# Designing a nanobody against a Paenibacillus DUF952 protein

The target is a DUF952 domain-containing protein from Paenibacillus, possibly just one domain of it. Its site combines helices, strands and loops, with both polar and hydrophobic side chains.

Target sequence: MTIFHFVGQREWDKARGSKCYEPDSLKSEGFIHCCTRIQISGLARRLCEDQPNILLLEMDEALVKKRVIHEDLYGNNQLFPHIYGELNLDAVIGVYTVESAEGDQVTLTPCIDLL

Starting nanobody: QVQLQESGGGLVQAGGSLRLSCAASERLSSFAGMGWFRQGPGKEREFAAAIYIGGGSAYYADSVKGRFTISRDNDKNTVYLQMNSLKPDDTAVYYCAAHRWDILGSLSDENEYDYWGQGTQVTVSS

Structure prediction before any mutation:
Amino acid sequence: MTIFHFVGQREWDKARGSKCYEPDSLKSEGFIHCCTRIQISGLARRLCEDQPNILLLEMDEALVKKRVIHEDLYGNNQLFPHIYGELNLDAVIGVYTVESAEGDQVTLTPCIDLL
Amino acid sequence: QVQLQESGGGLVQAGGSLRLSCAASERLSSFAGMGWFRQGPGKEREFAAAIYIGGGSAYYADSVKGRFTISRDNDKNTVYLQMNSLKPDDTAVYYCAAHRWDILGSLSDENEYDYWGQGTQVTVSS
């Protein structure tokens, strides 16, 4: 199953120089926030309005070494994937820029040189 | 317009307890989550605690874990921060914040929060 994570380009550039990715949510919450493909558009609209240079990481869940739990922490009957530990970078199978997000439409451009 | 109003700040001796309240102008269920940030003298504002309103899961910065408890009362549209075993280093302006949308990066990131209160001063004397 494919899962996704939004990250700033500067933060991703730092992570690519190391063996794994450890966002601040690991300290505050103990997991990395992810989403499924159908959840991308709703989340992307917020990011495009407020934060330029946001990347979307595509991960193969079967390659993620830490435990992935699909759970509903918001209590709104939506399950979101969470990675309980650092992300091994070889689980990342794609990197995209988010070009636009309008309604349920999102435009993604592959960034092969950031993989 | 969403308004968040903190109360319950004040002066307390080290080892004491204090409870902060954050009253929201809307039903709490209209938010995905709420939290508390604090800014000590000469420091950057930092995450203290957060709670997801629907599910009730609570999260804490390492510096307050075990001493602070965040909770909610949906009937009163209020979130609380119970602060026990207070230390002088807990001296700060405490801000209530709320986010309407799902978290993308971290509950500790101020940019995830859409609405902010004015803050309430907590001073812990030795």
């Amino acid at each position: 199953m494919t899962i996704f994570h939004f990250v700033g380009q500067r933060e991703w550039d730092k992570a690519r120089g190391s063996k794994c990715y450890e966002p601040d949510s690991l300290k505050s919450e103990g997991f990395i926030h992810c989403c499924t493909r159908i959840q991308i558009s709703g989340l992307a609209r917020r990011l495009c309005e407020d934060q330029p240079n946001i990347l979307l990481l595509e991960m193969d869940e079967a390659l993620v070494k830490k435990r992935v739990i699909h759970e509903d922490l918001y209590g709104n009957n939506q399950l979101f994937p969470h990675i309980y530990g650092e992300l091994n970078l070889d689980a990342v199978i794609g990197v995209y820029t988010v070009e636009s997000a309008e309604g349920d439409q999102v435009t993604l451009t592959p960034c092969i040189d950031l993989l | 317009q969403v308004q968040l109003q903190e109360s319950g700040g004040g002066l307390v001796q080290a080892g004491g307890s204090l409870r902060l309240s954050c009253a929201a102008s809307e039903r709490l269920s209209s938010f995905a989550g709420m939290g508390w940030f604090r800014q000590g003298p000469g420091k950057e504002r930092e995450f203290a605690a957060a709670i997801y309103i629907g599910g009730g899961s609570a999260y804490y910065a390492d510096s307050v874990k075990g001493r602070f408890t965040i909770s909610r009362d949906n009937d009163k549209n209020t979130v609380y921060l119970q602060m026990n075993s207070l230390k002088p280093d807990d001296t700060a302006v405490y801000y209530c914040a709320a986010h309407r949308w799902d978290i993308l990066g971290s509950l500790s990131d101020e940019n995830e929060y859409d609405y902010w209160g004015q803050g309430t001063q907590v001073t812990v004397s030795s």

Numbering runs sequentially along each chain, without an antibody scheme. All structures and binding effects here are model predictions, not laboratory measurements. Each round mutates the current lead, initially the starting nanobody.

## Round 1: A32M + D102T

How does the binder fare with A32M in CDR1 and D102T in CDR3? It ranks far worse, and both mutations are dropped. A32 rests against target Y74, while D102 touches target L43, Y74 and F80 and makes a backbone hydrogen bond to R46. The variant cannot be placed reliably, so crowding by methionine or branched threonine is only a possibility.

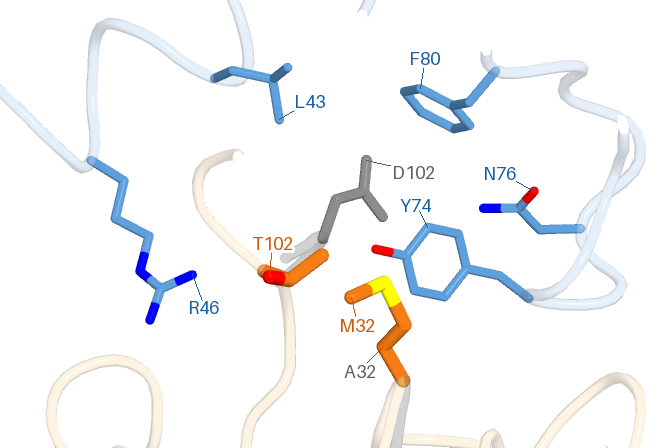
D102T and A32M overlaid on the earlier pose near target L43, R46, Y74 and F80, with old side chains gray, new ones orange and target residues blue. Throughout, dashed lines are the polar contacts of just the one model drawn; a bond that most other predictions lack is treated as absent in the text.

## Round 2: S106N + D114T

What follows from S106N + D114T in CDR3? The predicted effect is strongly negative, and the lead stands. S106 lies against target D24 and S25 and hydrogen-bonds to S28, whereas D114 has no consistent contact. The variant's pose is uncertain, but asparagine may be too large for serine's place.

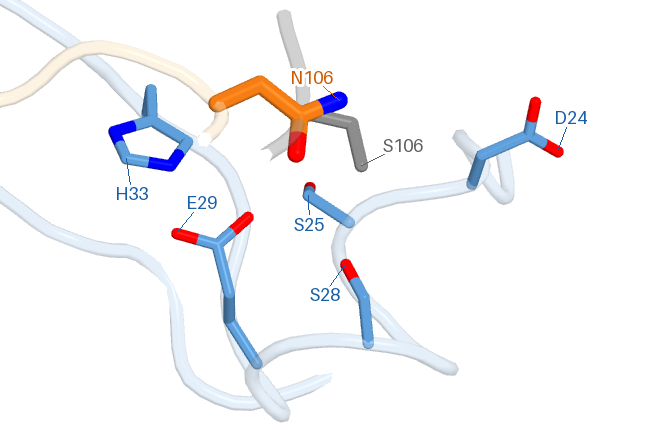
S106N overlaid on the earlier pose near target D24, S25 and S28.

## Round 3: G55S + L107I

What about G55S in CDR2 with L107I in CDR3? This pair ranks better and becomes the current lead. G55 only grazes the target's 73–75 loop, but S55 nestles against L73 and hydrogen-bonds to its backbone. I107 keeps leucine's packing and backbone hydrogen bond with target E29. Serine's added bonding plausibly helps, though neither mutation is tested alone.

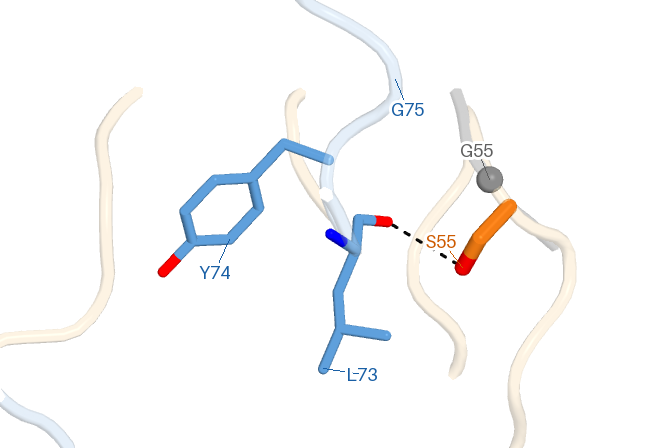
G55S beside target L73, Y74 and G75.

## Round 4: Y52K + I107T

How do Y52K in CDR2 and I107T compare? The calculation strongly disfavors them, so neither is kept. Y52 hydrogen-bonds to target E29 and leans on L73 and Y74, and I107 also meets E29. No dependable pose emerges. Lysine could complement the glutamate, but losing the ring and part of the nonpolar surface at 107 may cost more.

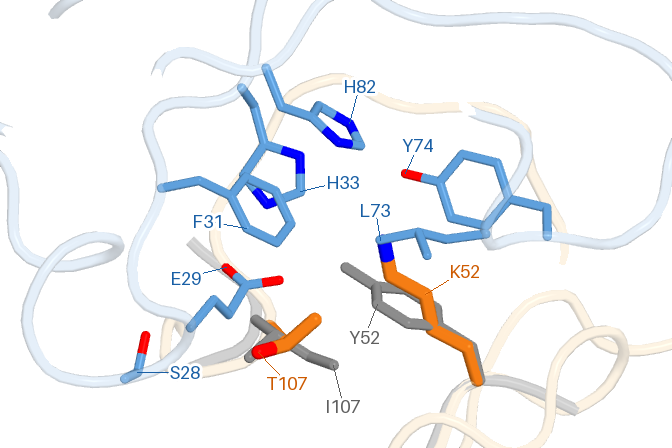
Y52K and I107T overlaid on the earlier pose near target E29, L73 and Y74.

## Round 5: Y52L + S106G

What happens with Y52L + S106G? The design ranks much worse and is discarded. Its placement is uncertain, but the chemistry is suggestive: the mutations remove the hydroxyls available for bonding to target E29 and S28, and glycine may also loosen CDR3.

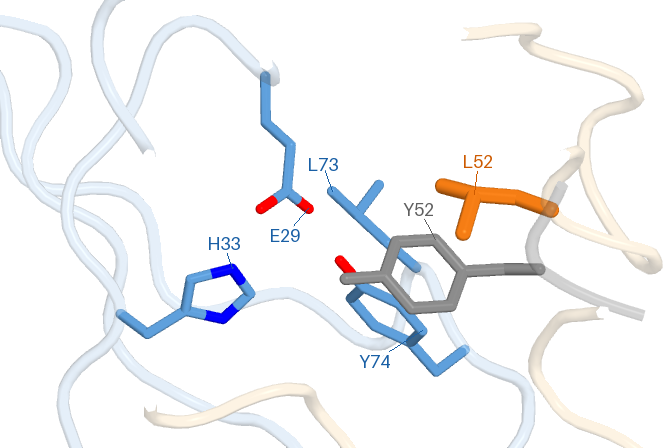
Y52L near target E29, L73 and Y74.

## Round 6: S55W + I103K

Where does S55W with I103K in CDR3 rank? Far worse than the current lead, which stays. S55 bonds to target L73, while I103 sits against target H33 and makes a backbone hydrogen bond to Y74. The model finds no reliable arrangement. Tryptophan may be too bulky, or lysine's charge poorly accommodated beside H33.

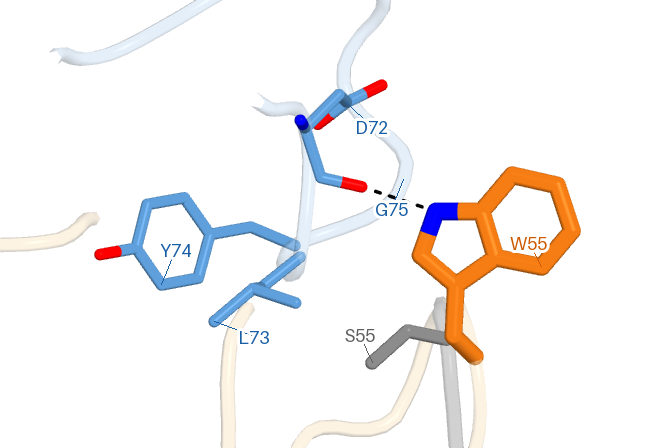
S55W beside target L73, Y74 and G75.

## Round 7: H99D + D102Y

What is the effect of H99D + D102Y in CDR3? It is predicted to be strongly negative, and both are dropped. D99 gains a salt bridge to target R46, where histidine had no stable contact, and binder W101 reaches target L43. However, Y102 keeps Y74 while losing L43 and F80. Binder I103, L104 and S106 also lose their packing against target H33, L43 and D24, respectively. The new bridge apparently cannot offset this wider disruption.

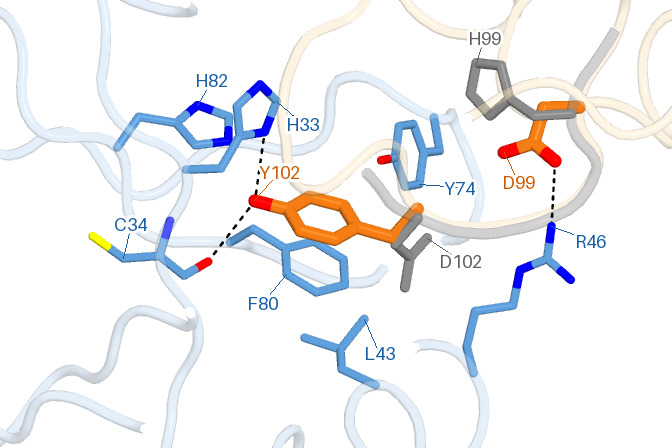
D102Y and H99D near target L43, R46, Y74 and F80.

## Round 8: G54M + Y59F

How does the calculation treat G54M + Y59F in CDR2? It heavily disfavors the pair, leaving the lead unchanged. G54 skims the target's 73–75 loop, and Y59 rests on target E29. With the new pose unresolved, the cause could be methionine's bulk, lost glycine flexibility or the missing tyrosine hydroxyl.

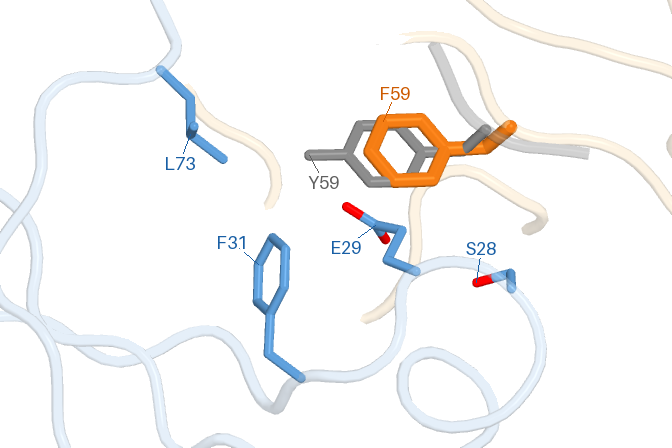
Y59F near target E29 and F31.

## Round 9: Y59H + S108L

What comes of Y59H with S108L in CDR3? The variant ranks far worse and is set aside. It cannot be positioned with confidence. Histidine shrinks the ring that meets target E29, while leucine adds hydrophobic bulk where serine just brushes polar D24 and S28 on the target. Either might be responsible.

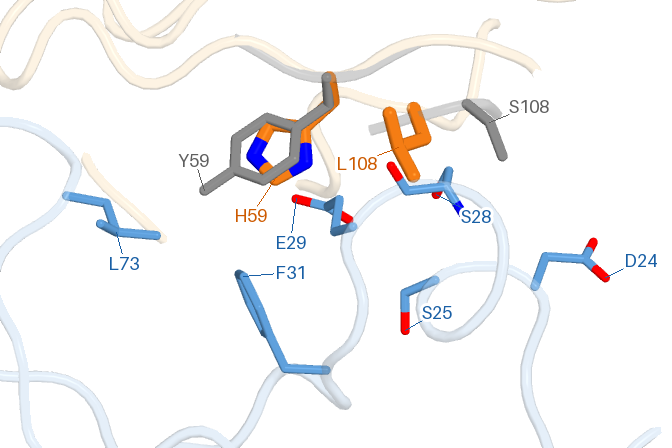
Y59H and S108L overlaid on the earlier pose near target D24, S28 and E29.

## Round 10: S57R + D102M

How do S57R in CDR2 and D102M fare? The predicted effect is positive, and both enter the current lead. S57 hardly reaches target L73, whereas R57 lies along it and forms a salt bridge with target E71. M102 retains aspartate's contacts with target L43, Y74 and F80, and its flexible, uncharged chain probably suits those hydrophobic neighbors better. The pair shares the gain, which comes despite binder S55 losing its packing and backbone-to-backbone bond with L73.

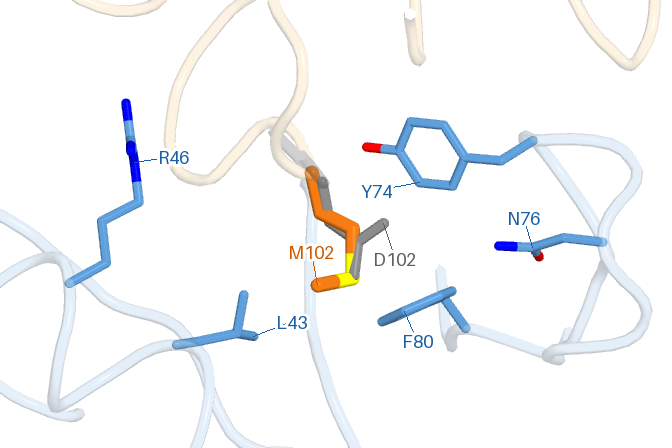
D102M among target L43, Y74 and F80.

## Round 11: W101F + S106P

What do W101F + S106P do in CDR3? They rank much worse, so neither stays. W101 lies against target R46, and phenylalanine offers a smaller ring. Proline lacks serine's hydroxyl for target S28 and constrains the backbone. These remain possible explanations, since the pose is unreliable.

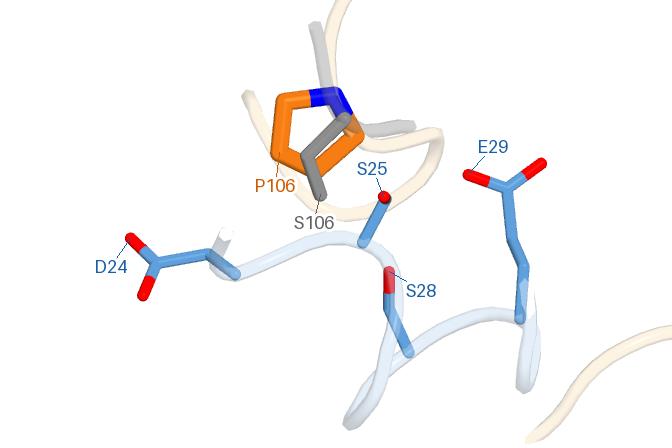
S106P near target D24, S25 and S28.

## Round 12: S106L + D114S

How is S106L + D114S rated? It is strongly disfavored and not retained. In the current lead, D114 forms a salt bridge with target R46, which serine cannot do. Leucine puts a larger, nonpolar group by target D24, S25 and S28. No pose is trustworthy, but repeated setbacks involving 106 suggest a need for serine's small size and hydroxyl.

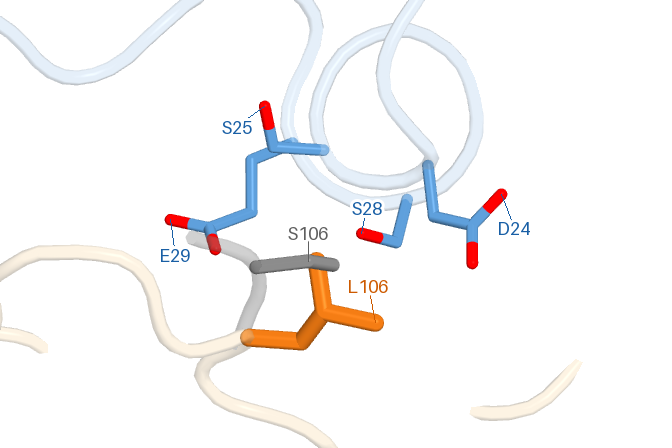
S106L near target D24, S25 and S28.

## Round 13: H99K + L104K

What results from H99K + L104K in CDR3? The predicted effect is sharply negative, and the lead holds. H99 only brushes target Y74, but L104 fits against target L43 and L47. Although the variant's placement is unclear, lysine would plausibly be unwelcome among those leucines, and added positive charge could repel target R46.

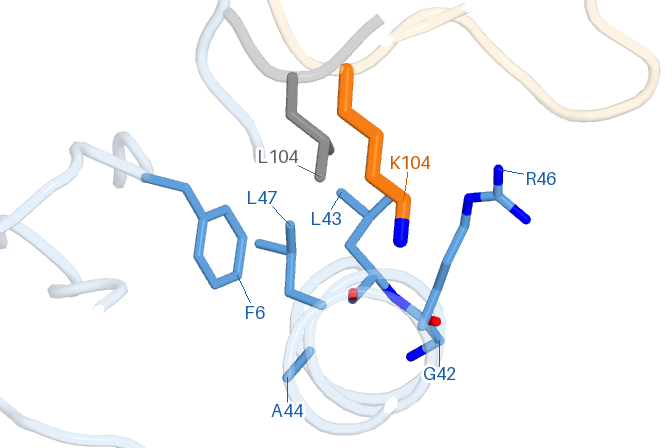
L104K overlaid on the earlier pose near target L43, R46 and L47.

## Round 14: Y52L + Y59F

How do Y52L and Y59F perform together? They rank far worse and are dropped. L52 still touches target L73 and Y74 but loses the hydrogen bond to E29. F59 contacts target E29 and F31. Binder S55 and I107 gain packing against target L73 and S28, respectively, while binder D114 loses its R46 bridge. With packing largely intact, the lost polar interactions are the likelier cause.

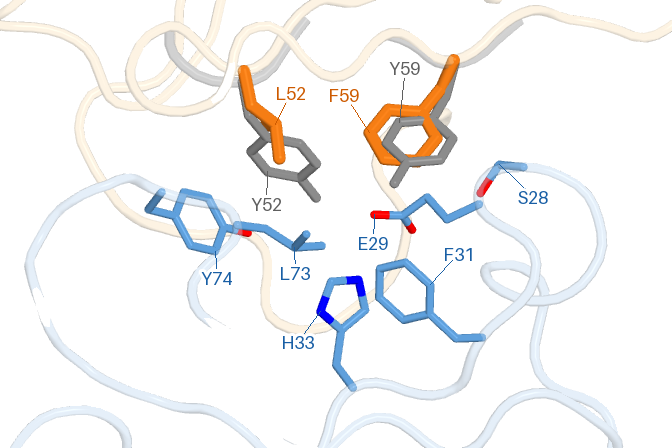
Y52L and Y59F near target E29, F31, L73 and Y74.

## Round 15: W101E + I107V

What is the result of W101E + I107V? The calculation favors this pair, making it the current lead. Like tryptophan, E101 rests against target R46. V107 preserves the packing and backbone hydrogen bond with target E29, while binder I103 loses a backbone hydrogen bond to target H33. These contacts do not explain the gain. Glutamate may complement R46's charge, though no salt bridge appears between them.

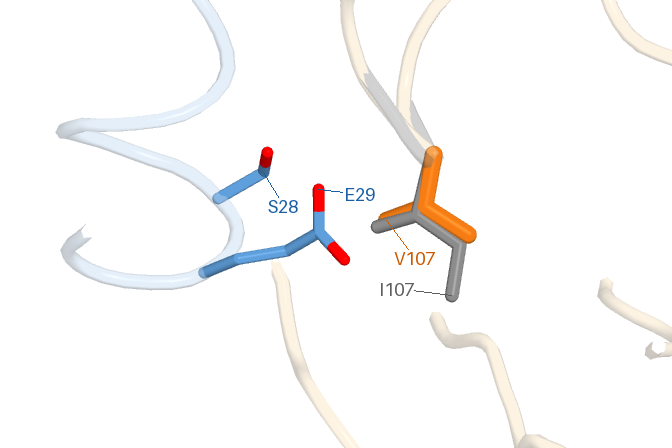
I107V beside target S28 and E29.

## Round 16: R57M + M102F

How does R57M + M102F compare? It ranks worse, and neither is kept. M57 gives up the salt bridge to target E71 and scarcely meets L73. F102 keeps target L43, Y74 and F80, adding contact with Q78 and a backbone hydrogen bond to R46, while binder E112 loses its own backbone bond to R46. Losing the bridge may outweigh the extra packing.

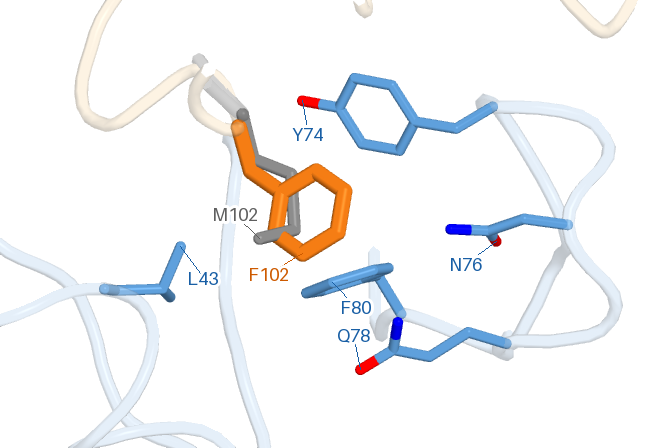
M102F among target L43, Y74, Q78 and F80.

## The resulting design

The round 15 design is best overall. It carries G55S, S57R, W101E, D102M and L107V, ranks far better than the start and has a confidently predicted interface.

Final nanobody: QVQLQESGGGLVQAGGSLRLSCAASERLSSFAGMGWFRQGPGKEREFAAAIYIGSGRAYYADSVKGRFTISRDNDKNTVYLQMNSLKPDDTAVYYCAAHREMILGSVSDENEYDYWGQGTQVTVSS

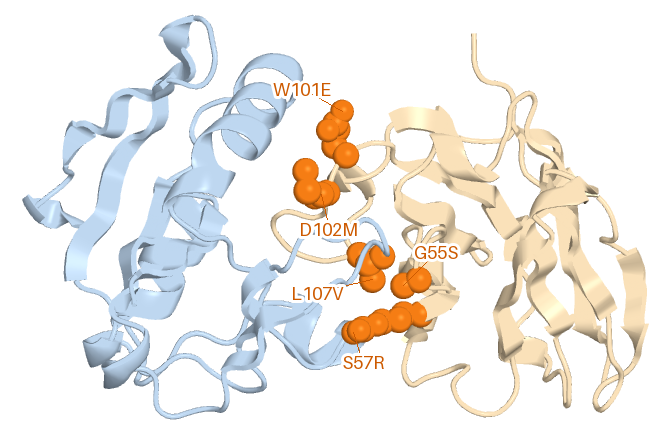
The final complex, with the target pale blue, the binder pale orange and side chains that differ from the start as orange spheres.

## What this target wants

Because mutations come in pairs, individual preferences are inferences.

In CDR3, the predictions favor hydrophobic side chains at 102–104: methionine against target L43, Y74 and F80, isoleucine against H33, and leucine against F6, L43 and L47. Binder G105, S106 and an aliphatic residue at 107 hydrogen-bond to target S25, S28 and E29, respectively, with 105 and 107 using their backbones. Acidic E101 and E112 meet target R46, with E112 forming a salt bridge.

In CDR2, they favor Y52 bonding to target E29, Y59 against E29 and F31, small polar S55 at the L73 backbone, and positive R57 paired with E71. In CDR1, small A32 stays beside target Y74.

The predictions disfavor designs that replace either CDR2 tyrosine or S106, put lysine at 103 or 104, add bulk at 54 or 55, or gain one contact while disrupting the surrounding packing.